The target is an XRE-family HTH domain transcriptional regulator from Nannocystis, possibly just one domain of it.

Target sequence: MSEELYDLAREQYERRYMAALAQRIRAIREERGLTQQSVARAAGIASDMVSRLENGHYTSPGLRTLLRIADGMGVPLALLLPDLPGPAASPESTLLALLNSIAQRAQPHELELLLDLAKVVIGRDRP

Starting minibinder: SLDEAWERVENNRDNLKIAEIFARRAGEAGEEEDYRKLERIARELRRLLREAEEEYEREEAAAQ

This is the structural model for those sequences.
Amino acid sequence: MSEELYDLAREQYERRYMAALAQRIRAIREERGLTQQSVARAAGIASDMVSRLENGHYTSPGLRTLLRIADGMGVPLALLLPDLPGPAASPESTLLALLNSIAQRAQPHELELLLDLAKVVIGRDRP
Amino acid sequence: SLDEAWERVENNRDNLKIAEIFARRAGEAGEEEDYRKLERIARELRRLLREAEEEYEREEAAAQ
């Protein structure tokens, strides 16, 4: 089993986690009637960075930045943190999570390419 | 939309990484036919990734 597949699944989980965090930030901001500019000012970052964060395209905010965003919105940091299950430790569960994510997000042509890939890999293991 | 374009970029990156992992494994194992097949699939996925990246860049520019 390739460690690279585990790394890919972990990277995918991290992106999913940051996307869920971004959605929470947007939801809390909108519920409280705050603008992206006011949140950016409170966090000490540019307002286009708040937009990128809320869209899930700013994937590595520091903990201090998240604390300042939470303070600026009047909520504890814990409210920003989604309860998203982490990748499982076992190889089978990790690969299943990766496959499930692919199936949910793939266009038909992409699925066909991945099935072609699977056919090569599985045929390689045939007696 | 910008979100949809971003999702296509992320998905194509993951698909390409998977194909590259198995192509390298086939090459390291001396499985030349499998390597060639997997590299062809990776090449197609690289093209799809570049197309998705270009679409994202257009959507990002339009959002400014």

All structures and binding outcomes here were computed, and none was measured.

The first trial made E7D+R8K+R25L+L38S in the starting design, and predicted affinity was lower. The binder's E7, R8 and R25 had only grazed the target, whereas its L38 had rested against the target's L117 and V120. A small, polar serine is a poor substitute beside such hydrophobic side chains, but the variant could not be placed reliably and no single edit could be blamed. The starting design was kept.

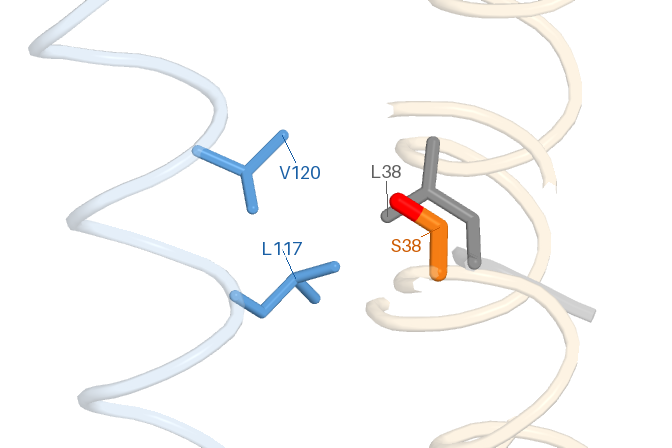
L38S near the target's L117 and V120, with the old side chain in gray, the new one in orange and target residues in blue. Here and below, any dashes link polar atoms that lie close in one sampled model; the discussion ignores those that don't recur across predictions.

Next came L45V, which left predicted affinity about the same. The leucine, in the binder's second helix, had lain against the target's L113. Valine is also hydrophobic but has less reach. Its contacts were unclear because the modelled pose was uncertain, and the edit was not adopted.

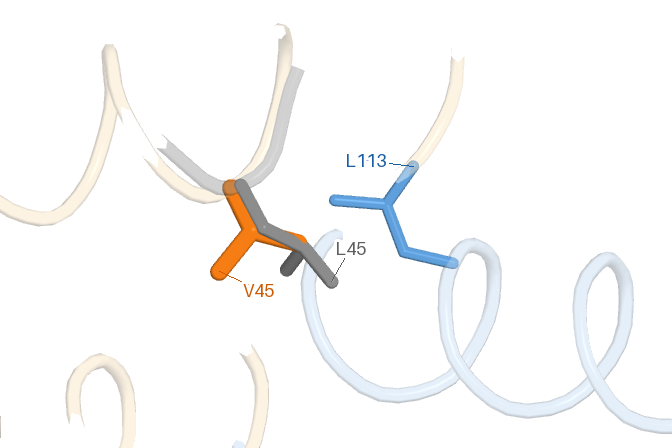
L45V beside the target's L113.

With E10D+L45A, the modelled interaction got stronger. The shorter aspartate in the binder's first helix kept the salt bridges to the target's R15 and R105 while giving up close packing with R15, and A45 only brushed the target's L113. Elsewhere, the binder's W6 moved from the target's H57 to R15 and A19, and its D3 gained a salt bridge to the target's R26, although its L2 and N15 lost contacts. The first helix may have settled into a better position, but neither edit could be credited alone. This became the best design so far.

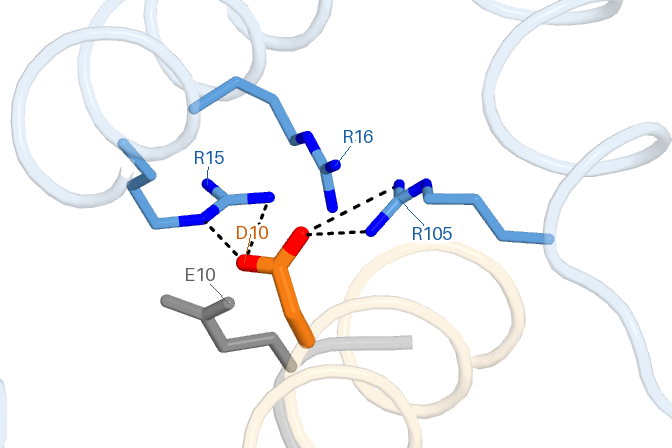
E10D among the target's R15, R16 and R105.

R25L was then tried alone, and its predicted effect was strongly negative. In this design the binder's R25 had formed a salt bridge with the target's E4, lain against M1 and hydrogen-bonded to its backbone. Leucine offers neither charge nor side-chain hydrogen bonds, which probably explains the loss, though the variant had no dependable pose. The arginine stayed.

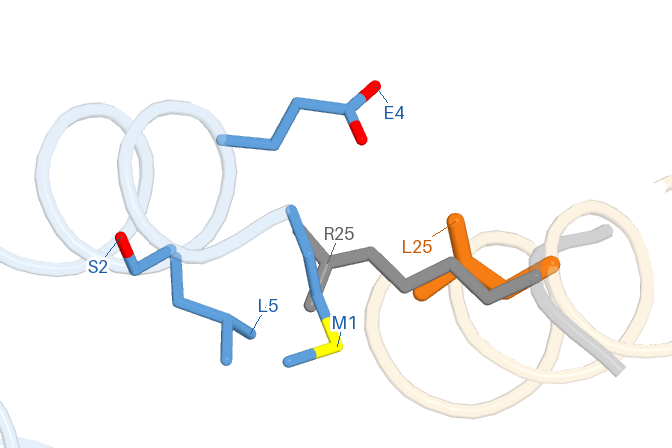
R25L with the target's M1, S2, E4 and L5.

D14V+R25L was also predicted to be very harmful. Besides removing that arginine, it replaced the binder's D14, which had hydrogen-bonded to the target's Q12, paired with R15 and touched I102. Valine could preserve only the nonpolar contact. The complex was not modelled with confidence, and because R25L was so damaging alone, the valine's share remained unknown. Both edits were dropped.

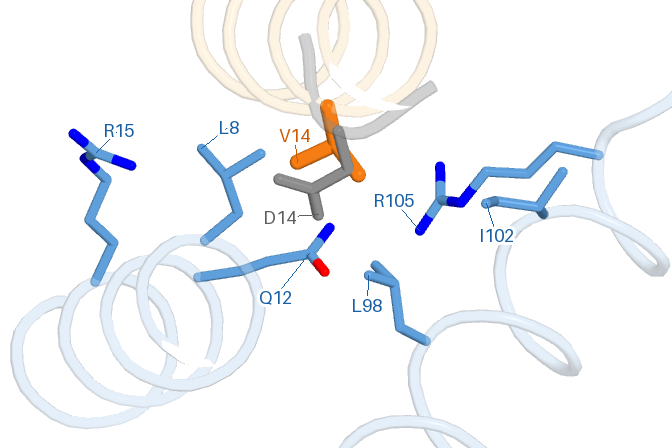
D14V facing the target's Q12, R15 and I102.

The charge reversal E7K made the modelled interaction weaker. The binder's E7 had scarcely reached the target's R105. The lysine lay against it, while the binder's N11 lost its hydrogen bond to the same arginine. Bringing like charges together may have cost more than the added contact was worth, and the edit was set aside.

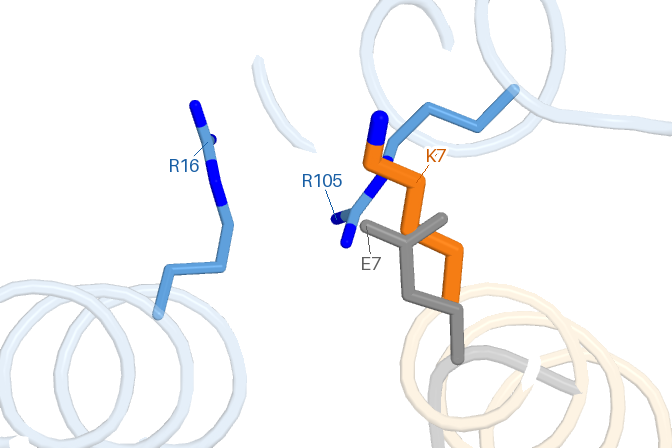
E7K near the target's R16 and R105.

For D10E+I21V, predicted affinity was lower. The restored glutamate still formed salt bridges with the target's R15 and R105, and V21 touched the target's E4 as the isoleucine had. However, the binder's W6 swung from the target's R15 and A19 back to H57, and its D3 lost the bridge to the target's R26. This reversed shifts seen with E10D+L45A, suggesting that the length of the acid at position 10 influenced how the helix sat, although I21V could also have contributed. Neither edit was kept.

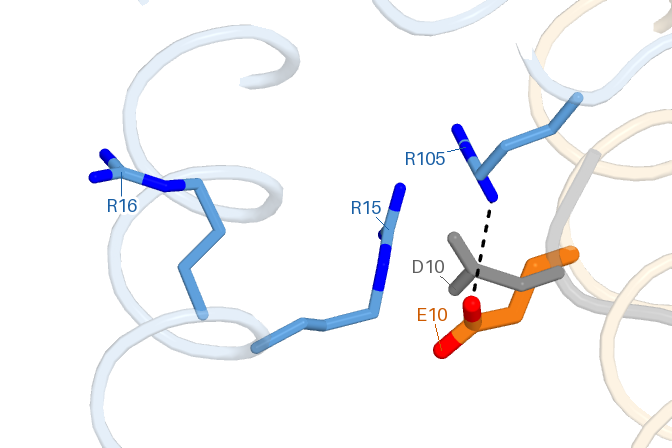
D10E with the target's R15, R16 and R105.

The next edit, D34K, had a positive predicted effect. The aspartate in the binder's second helix had contacted the target's V120, and the lysine only skimmed V120 and V121, so the direct contacts did not explain the gain. Further away, the binder's N15 and A45 came against the target's L113 and its R13 against the target's R15, while its N11 lost the hydrogen bond to the target's R105. Removing an acid near the target's D116 and D125 might have eased repulsion. The variant became the best design so far.

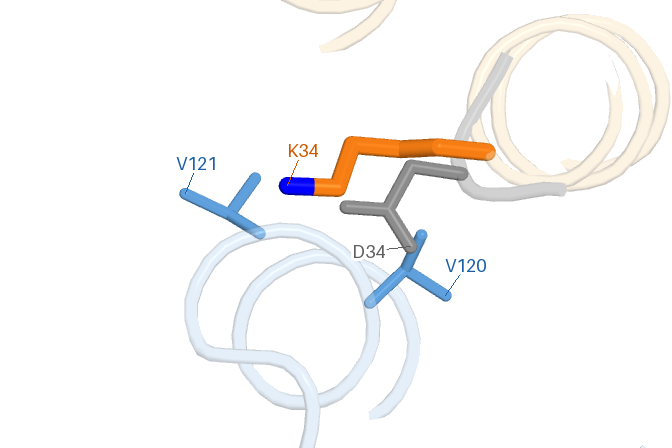
D34K next to the target's V120 and V121.

D14A was predicted to be harmful. Alanine kept the contact with the target's I102 but lost the hydrogen bond to Q12 and the salt bridge to R15. The binder's K17 also lost its bridge to the target's E11, and its E60 left the target's N55. With position 14 changed alone, this was clearer evidence that the carboxylate mattered, and D14 was retained.

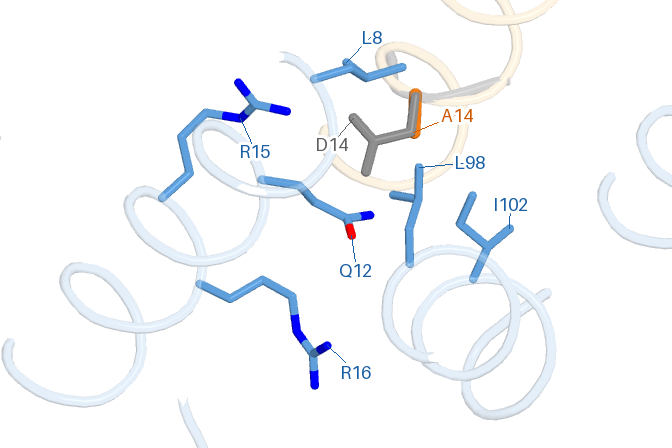
D14A with the target's Q12, R15 and I102.

Under I21R+K37D, the modelled interaction became much weaker. The binder's I21 had leaned on the target's E4, and its K37 had lain along the target's V120 and formed a salt bridge with D125. An aspartate at position 37 would turn that attraction into repulsion, while arginine at position 21 would replace a compact hydrophobic group with a long, charged one. No trustworthy pose emerged to help separate these effects, and the pair was discarded.

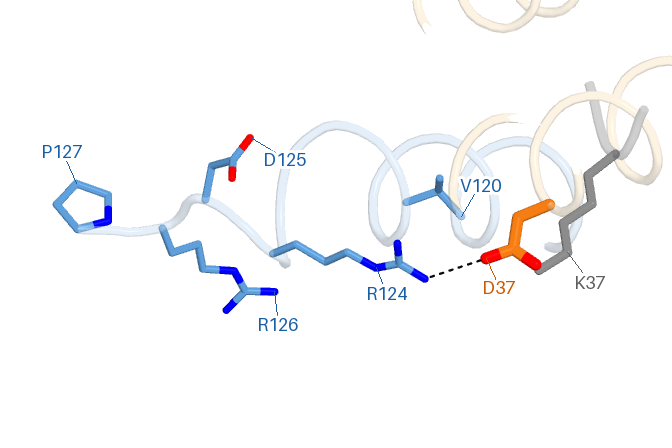
K37D near the target's V120 and D125.

K17R was predicted to be harmless, with no clear gain either. Like the lysine, the arginine rested on the target's L8 and formed a salt bridge with E11. Both side chains have a nonpolar stem and a positive tip, which seemed sufficient here. The best design so far kept its lysine.

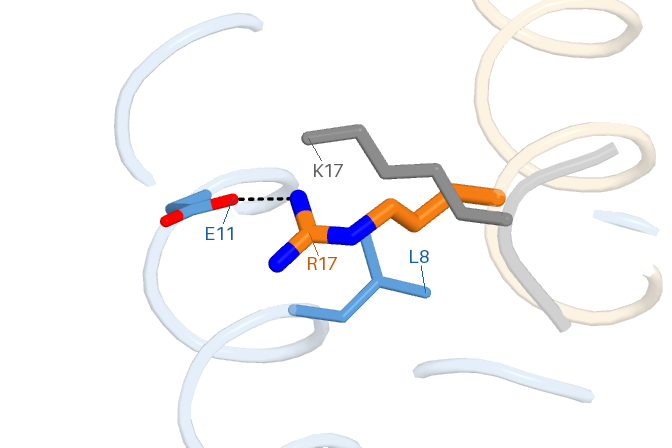
K17R between the target's L8 and E11.

A45F raised predicted affinity. Alanine had touched only the target's L113, whereas phenylalanine reached both L113 and L114. The binder's N11 regained its hydrogen bond to the target's R105, though its D3, N12 and R13 lost contacts. The ring probably helped by covering more of this leucine patch. Since valine had matched leucine here and alanine had been part of an improvement, size alone was no simple guide. F45 was carried forward.

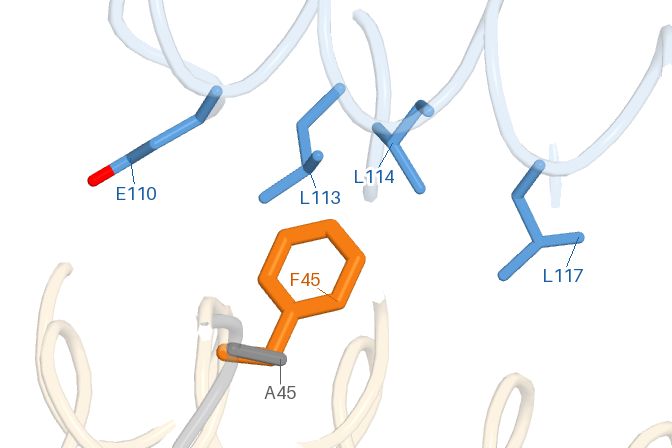
A45F with the target's E110, L113, L114 and L117.

The predicted effect of D10E+K37Y+L48K+Y56Q was strongly negative. The binder's E10 kept a salt bridge to the target's R15 but not to R105. Its Y37 still touched the target's V120 but lost the lysine's links to D125 and the R126 backbone, and its Q56 made no lasting contact where tyrosine had hydrogen-bonded to the backbone of the target's N55. The binder's D14 also let go of the target's Q12. Although K48 stayed against the target's H109 and added a salt bridge to E110, the scattered polar losses apparently outweighed it. None of these edits was kept.

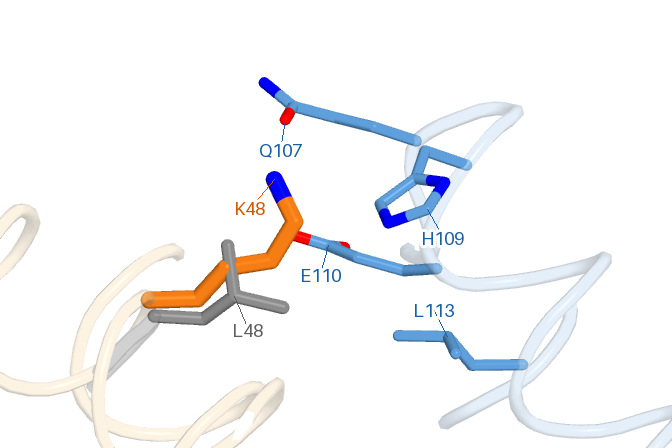
L48K beside the target's H109 and E110.

Predicted affinity was also far lower with D14N+K17I+I18F+Y56L, and the binder's placement was uncertain. Asparagine removed the charge that had paired with the target's R15, and leucine removed the tyrosine that had bonded to the backbone of the target's N55. The binder's K17 and I18 had both met the target's L8, with I18 also reaching L117, so the new shapes may have fitted poorly. The causes could not be separated, and the variant was rejected.

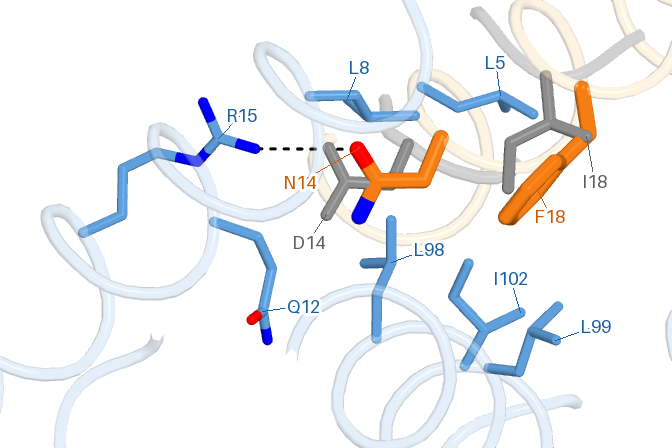
I18F and D14N with the target's L5, L8, Q12, R15 and I102.

R25L, tried again on the best design so far, weakened the modelled interaction, though less severely than when first tried alone. Here the arginine had hydrogen-bonded to the target's S2 and formed a salt bridge with E4, and the leucine found no steady partner. This supported the idea that the start of the target chain favors a positive, hydrogen-bonding neighbor. R25 remained.

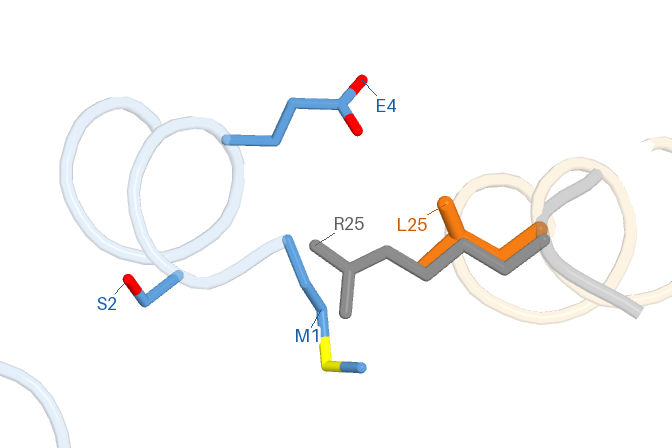
R25L near the target's M1, S2 and E4.

E7Y+N12T+N15M+E60Y was predicted to be helpful. The binder's Y7 traded a salt bridge with the target's R105 for packing against R16 and R105 and a hydrogen bond to Q23. Its M15 settled against the target's I102, E110 and L114, where asparagine had made only faint contact. Its Y60 lost a hydrogen bond to the target's H57 but lay against both N55 and H57, while T12 gave up the hydrogen bond to the target's E110. The binder's D10 and N11 also switched from the target's R105 to R16. Broader packing plausibly outweighed the lost polar bonds, though no edit was isolated. The whole set was kept.

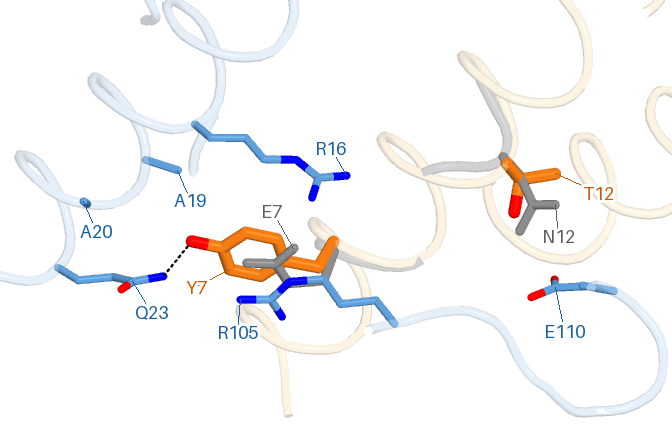
E7Y and N12T with the target's R16, Q23, R105 and E110.

That variant was the best overall, with a confidently modelled interface and much higher predicted affinity than the start. Its net edits were E7Y+E10D+N12T+N15M+D34K+L45F+E60Y.

Final minibinder: SLDEAWYRVDNTRDMLKIAEIFARRAGEAGEEEKYRKLERIAREFRRLLREAEEEYEREYAAAQ

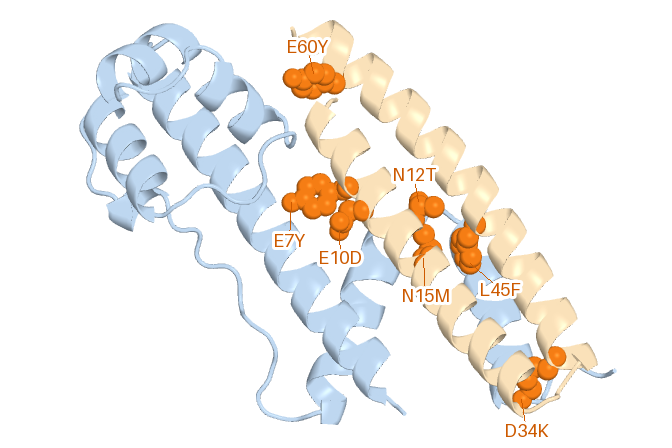
The final complex, with the target in pale blue, the binder in pale orange and side chains that differ from the start as orange spheres.

For this target, the predictions favor a binder that covers the hydrophobic surface formed by L5, L8, I102, L113, L114, L117, V120 and V121. The binder's M15, I18, F22, L38, I41 and F45 did so, with the best single-edit support for phenylalanine at position 45. Aromatic side chains at binder positions 6 and 7 lay against the target's arginines, and those at 56 and 60 met its N55 and H57, although their separate contributions were not established.

Around that surface, the predictions favor matched charges: aspartates at binder positions 10 and 14 for the target's R15, R16 and Q12, arginine at 25 for its E4, and probably lysine at 37 for its D125. They also prefer lysine to aspartate at binder position 34 and accept lysine or arginine at 17. They argue against lysine at 7, nonpolar replacements at 14 or 25 and, less certainly because other edits came with them, a longer acid at 10, an acid at 37 or serine at 38.